Scientist: Which surface of the target does the binder cover? The target is an HTH hxlR-type domain-containing protein from Clostridia, possibly just one domain of it.

Target sequence: MSSHENCPCMAQCPLNRALKLIGGKWKMQILCSLHNNGPTRYNQLKRTLDGVSNTVLAGALRELEVDGLVVRREFLEVPVRVEYDIAEQSRSLIPILDQLGRWCDSLSAEGGNTANSGDDPADNGGAAL

Starting minibinder sequence: PLERLPRVEDDDDARRLVEEYMRATRANPPEGERVLDDILNNYYSGVDVYYDPATGEFIYVAN

The two are predicted to dock like this:
Amino acid sequence: MSSHENCPCMAQCPLNRALKLIGGKWKMQILCSLHNNGPTRYNQLKRTLDGVSNTVLAGALRELEVDGLVVRREFLEVPVRVEYDIAEQSRSLIPILDQLGRWCDSLSAEGGNTANSGDDPADNGGAAL
Amino acid sequence: PLERLPRVEDDDDARRLVEEYMRATRANPPEGERVLDDILNNYYSGVDVYYDPATGEFIYVAN
Repeated sequence: MSSHENCPCMAQCPLNRALKLIGGKWKMQILCSLHNNGPTRYNQLKRTLDGVSNTVLAGALRELEVDGLVVRREFLEVPVRVEYDIAEQSRSLIPILDQLGRWCDSLSAEGGNTANSGDDPADNGGAAL
Repeated sequence: PLERLPRVEDDDDARRLVEEYMRATRANPPEGERVLDDILNNYYSGVDVYYDPATGEFIYVAN
């Protein structure tokens, strides 16, 4: 198994590769939204992601598709319908993102640990956020 | 010829073309909103959208 201690922060660091794939403000949220909601059209995704611009969302979706983390499905009906969905290989990432969110919650709990324990998505059988 | 037709290049183009569509087809505002939603869903998903004023139809050109 992989070592968990002290990821080397060198040019070949797996975390650098992870940042290239899912870094930035919106890619992790896109993946979680698609996991939770299933196949989604662009406008619905934009409404779900509070504050994202069209330029940023369209760009992030294109990058996620190129990297194989999101699937873009095009249905040649009239009018054309395009839907986005989480790629199969991305489903194992969702529990990891959930743990990252919990870790972030634990940091704000340093001043009051009961305030951040209310919503635990892991109680849903490992379903993502 | 497709290149001679008005093409959606941004949100404002989409809204103006839907207003023209509604006038030409006498579509009501809810129909116009549905058409606008379809146009923007496609445009921001990388589908080119044109309007043919002679037929009152939107043309979607997928990759």

Colleague: It covers a patch of helices, strands and loops, mixing arginines with tyrosines and valines. All structures and outcomes here are computed, and no binding is measured.

The binder's second helix supplies most contacts. Its Asp37 and Asp38 pair with target Arg47 and Arg41, its Asn41 and Asn42 hydrogen-bond to the target backbone, and its Tyr44 and Ser45 combine packing with hydrogen bonds. Each mutant is built on and compared with the best design so far, the template.

Scientist: What does D38A do?

Colleague: It is predicted to diminish binding. Binder Asp38 forms a salt bridge with target Arg41 and rests against Pro79. Alanine loses the bridge and only grazes the proline, and a new contact between binder Val47 and target Val80 apparently cannot compensate.

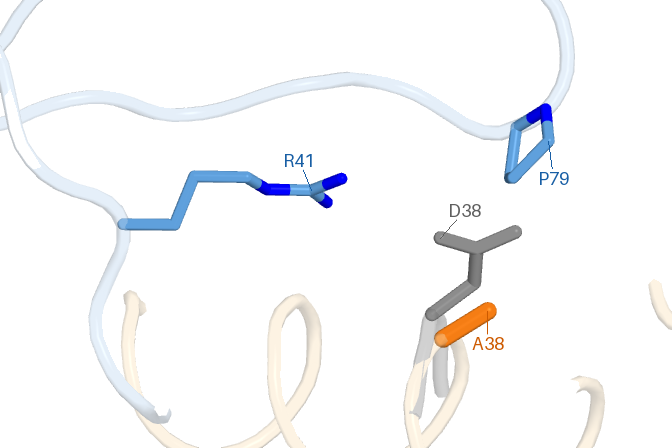
D38A with target Arg41 and Pro79, showing the old side chain in gray, the new in orange and target residues in blue. Dashes in these pictures mark polar contacts in a single prediction; some don't hold up in repeat predictions, and the text doesn't count them.

Scientist: And E20A/R26G?

Colleague: That mutant is a better predicted binder and becomes the template. Neither binder position 20, in the first helix, nor 26, in a loop, holds a lasting target contact before or after. The contacts do not explain the gain, and neither replacement can be credited alone.

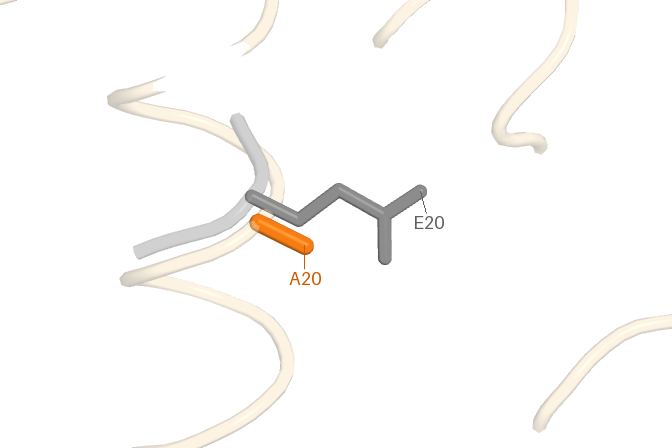
E20A, with no target residue near enough to draw.

Scientist: How does S45N/G46Q fare?

Colleague: It is a far poorer predicted binder. Binder Ser45 fits against target Val82 and Tyr84 and hydrogen-bonds through its backbone to Arg72, which the binder's loop residue Gly46 brushes. The mutant has no reliable placement on the target. Larger side chains may crowd this end of the helix.

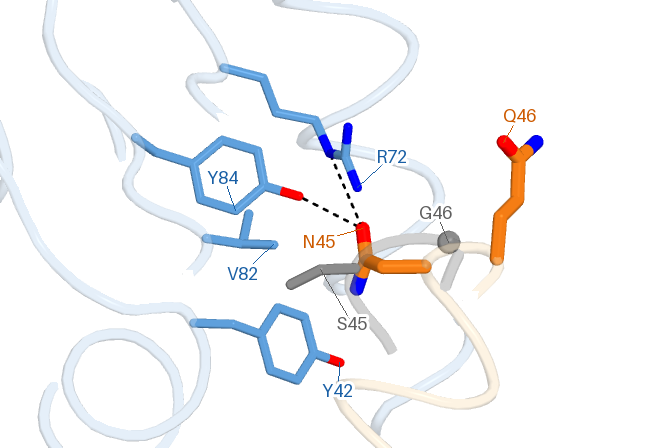
S45N/G46Q with target Tyr42, Arg72, Val82 and Tyr84.

Scientist: What about N42D?

Colleague: Predicted binding diminishes sharply. Binder Asn42 lies against target Val80 and hydrogen-bonds to its backbone, whereas aspartate only skims Arg41, Val80, Arg81 and Val82. The two side chains are similar in shape, but aspartate has no amide hydrogen to donate, which probably explains the loss.

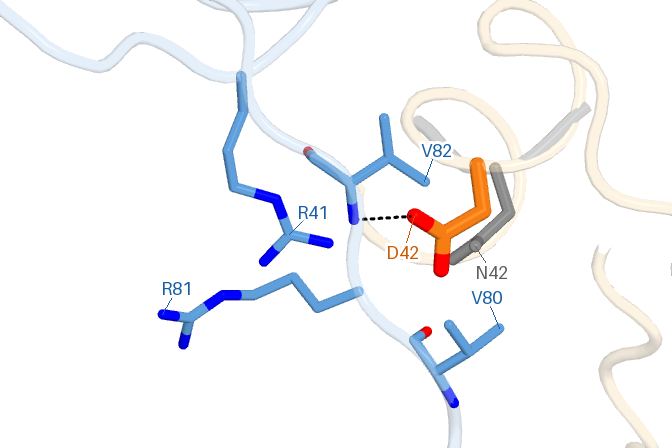
N42D with target Arg41, Val80, Arg81 and Val82.

Scientist: And the combination D37E/N42D?

Colleague: It too is a much poorer predicted binder. In the template, binder Asp37 hydrogen-bonds to target Asn43 and pairs with Arg47, but the mutant cannot be placed with confidence. Since N42D is very damaging alone, this says little about the longer glutamate.

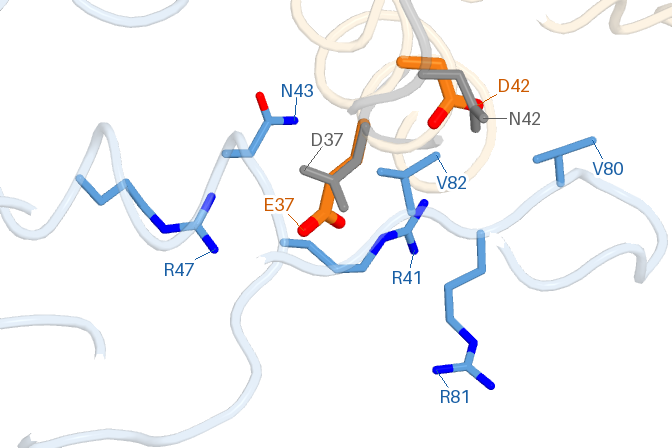
D37E/N42D laid onto the template's pose, with target residues including Asn43, Arg47 and Val80.

Scientist: What happens with N41W/S45Q?

Colleague: The pair is predicted to diminish binding greatly. Binder Asn41 nestles against target Arg41 and Asn43 and hydrogen-bonds to the backbone of Tyr42 and Asn43. Tryptophan probably cannot reproduce that, and glutamine may overfill the serine's space by target Val82 and Tyr84. No dependable bound arrangement emerges, and either replacement could be responsible.

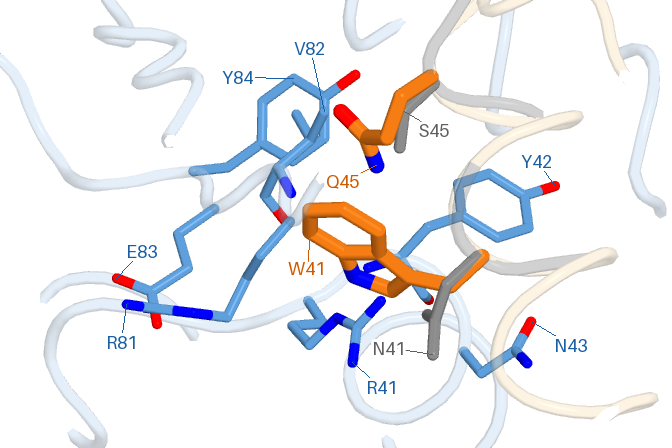
N41W/S45Q laid onto the template's pose, with target residues including Tyr42, Asn43, Val82 and Tyr84.

Scientist: What does G46A do?

Colleague: It gives a poorer predicted binder. Glycine and alanine both make only glancing contact with target Arg72, so the contacts offer no explanation. The loop leaving the binder's helix may need a backbone shape that glycine adopts more easily.

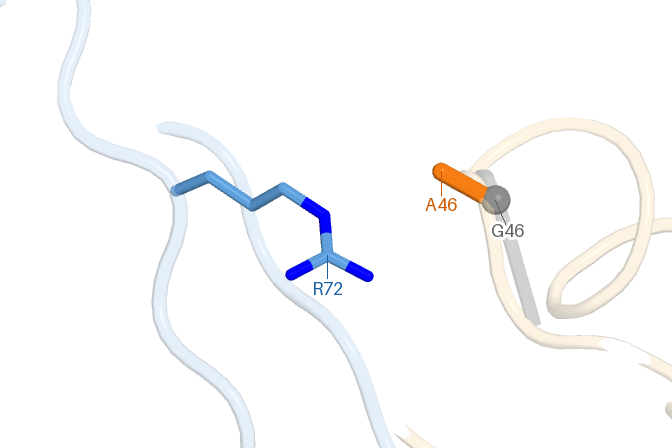
G46A with target Arg72.

Scientist: How about N41D?

Colleague: Predicted binding is essentially unchanged, so the template stays. Aspartate keeps the hydrogen bonds to the backbone of target Tyr42 and Asn43 and adds a salt bridge with Arg41, while binder Val47 and Ala62 settle against target Val80. However, binder Asp37 and Asp38 lose their salt bridges, and Asp37 also loses a hydrogen bond to target Asn43. The gains and losses seem to cancel.

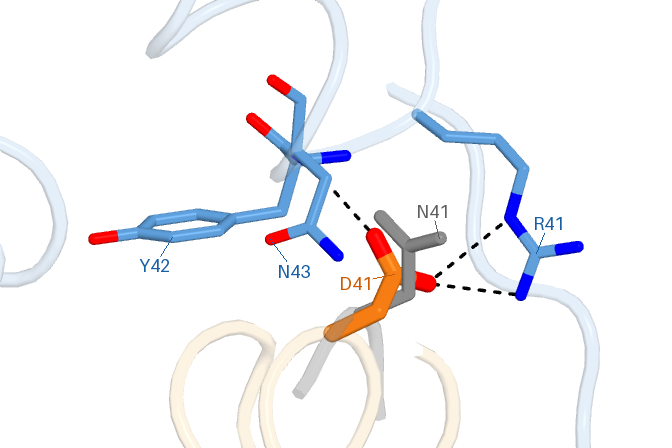
N41D with target Arg41, Tyr42 and Asn43.

Scientist: And N41K/N42L?

Colleague: This is a far poorer predicted binder, and its position on the target is uncertain. Both binder asparagines that bond to the target backbone are gone. Leucine's side chain cannot hydrogen-bond, and lysine may be repelled by target Arg41, though their effects cannot be separated.

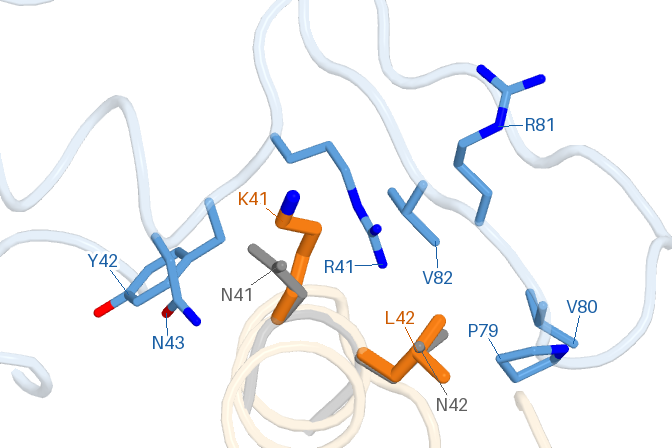
N41K/N42L laid onto the template's pose, with target residues including Arg41, Tyr42, Asn43 and Val80.

Scientist: What comes of D37A/N41S?

Colleague: Binding is predicted to diminish steeply, with no trustworthy docked structure. Alanine removes the binder carboxylate that engages target Asn43 and Arg47, and serine may be too short to reach the backbone of target Tyr42 and Asn43. Either loss, or both, could matter.

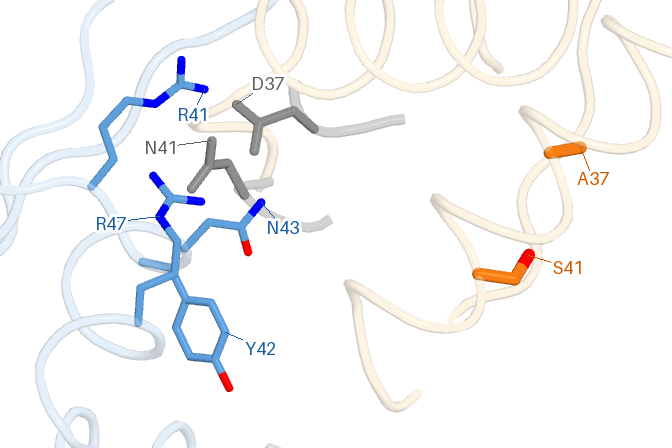
D37A/N41S laid onto the template's pose, with target Arg41, Tyr42, Asn43 and Arg47.

Scientist: What about Y44K?

Colleague: It makes a much poorer predicted binder. Binder Tyr44 leans on target Tyr42 and Asn54 and hydrogen-bonds to the latter. Lysine finds no stable contact, and the binder sits differently, suggesting that the broad aromatic ring helps fix its orientation.

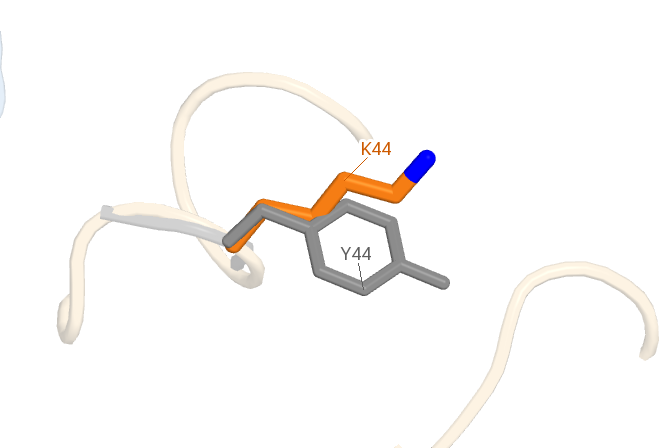
Y44K, with the old binder laid onto the new pose and no target residue near enough to draw.

Scientist: How does Y60R/N63G compare?

Colleague: It is predicted to diminish binding. Tyr60, on the binder's second strand, covers target Pro79 and Val80, which arginine hardly reaches. At the binder's tip, Gly63 makes a backbone hydrogen bond to target Glu74, which asparagine only brushes. Binder Tyr44, Ser45 and Val47 gain packing, but Asp37 and Asp38 lose their salt bridges, and Asp37 its backbone bond to target Asn43. A ring plausibly suits the nonpolar patch better, although Y60R is not isolated.

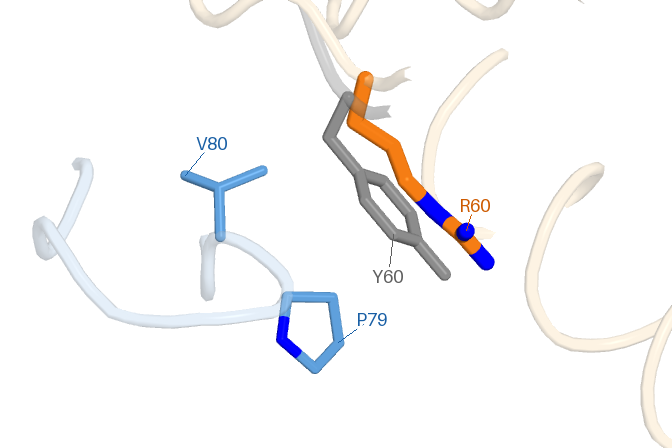
Y60R with target Pro79 and Val80.

Scientist: And D38S?

Colleague: A far poorer predicted binder results. Serine gives up the salt bridge to target Arg41 and most contact with Pro79, while binder Asn42 and Tyr60 stop packing against target Val80. Together with D38A, this suggests that the negative charge matters and a small polar group is no substitute.

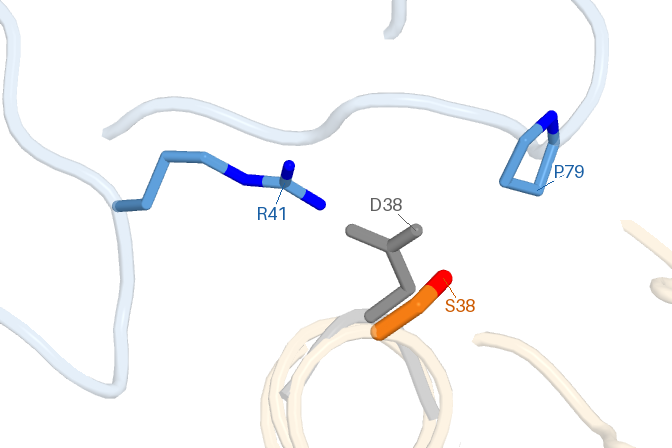
D38S with target Arg41 and Pro79.

Scientist: What does L40A/Y44F do?

Colleague: It is predicted to diminish binding severely. Position 40, in the binder's second helix, only grazes target Tyr42 and Asn43 with either side chain. Phenylalanine keeps the ring packing but loses the hydrogen bond to target Asn54. Also lost are binder Asp38's salt bridge, Asn41's bond to the target Tyr42 backbone, and Tyr60's packing on target Val80. The hydroxyl may be important, but the leucine could equally be supporting the helix.

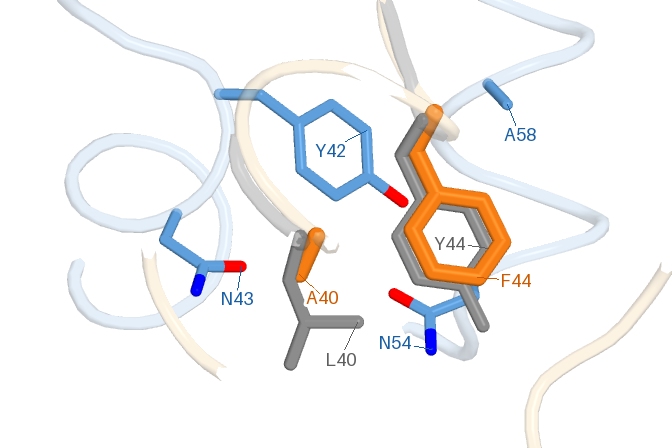
L40A/Y44F with target Tyr42, Asn43, Asn54 and Ala58.

Scientist: How about N42Y/V47Q?

Colleague: That is a much poorer predicted binder, with no convincing placement. Tyrosine puts a bulky ring in place of the small amide that bonds to target Val80. Glutamine adds length and polarity at the binder's loop residue Val47, which lightly touches target Arg72, Val80 and Val82. Either could disrupt the fit.

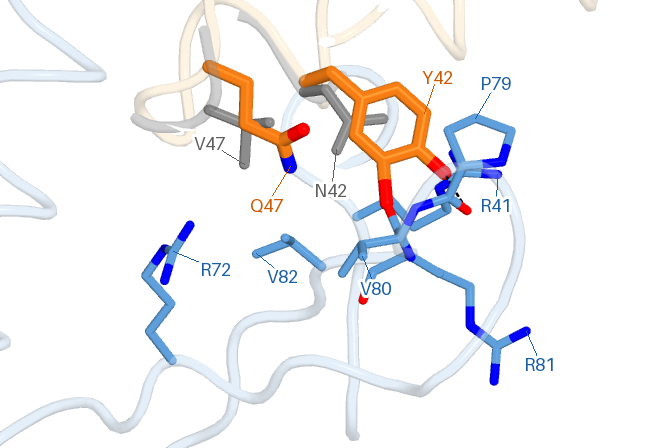
N42Y/V47Q with target residues including Arg72, Val80 and Val82.

Scientist: And A62L?

Colleague: It is predicted to boost binding, and this mutant becomes the template. Binder Ala62, in a loop, scarcely meets target Glu74, whereas leucine packs against both Glu74 and Val80. The larger nonpolar side chain probably fills spare room at the interface's edge. Binder Ser45 also regains a hydrogen bond to target Tyr84 that is present in the starting design.

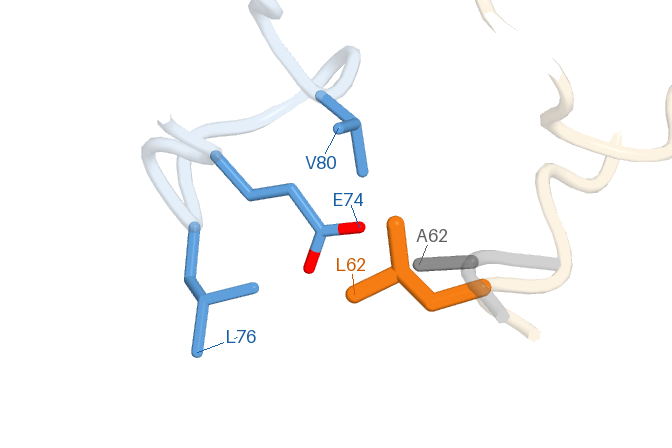
A62L with target Glu74, Leu76 and Val80.

Scientist: Which design is best overall?

Colleague: The one carrying E20A/R26G/A62L, a far better predicted binder than the start, with a confidently modelled interface.

Final sequence: PLERLPRVEDDDDARRLVEAYMRATGANPPEGERVLDDILNNYYSGVDVYYDPATGEFIYVLN

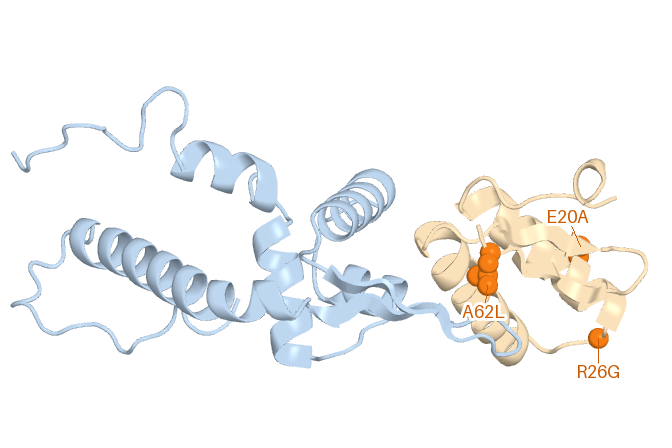
The final complex, with the target pale blue, the binder pale orange and side chains differing from the start as orange spheres.

Scientist: So what does this target want from a binder?

Colleague: The predictions favor a precisely matched polar helix with packing beside it. On that helix, they favor a negative charge at 38 for target Arg41, a small hydrogen-bond donor at 42 for the target Val80 backbone, and tyrosine at 44 against target Tyr42 and Asn54. Binder position 41 accepts asparagine or aspartate, both of which bond to the target backbone. Beyond the helix, glycine is preferred to alanine at 46, and leucine to alanine at 62.

Binder Asp37, Ser45 and Tyr60 also look worth keeping, though they change only in paired replacements, and Asp37 keeps its hydrogen bonds but not its salt bridge in the final model. The predictions argue against removing the charge at 38, adding one at 42 or 44, and, less certainly, adding bulk at 41, 42 or 45.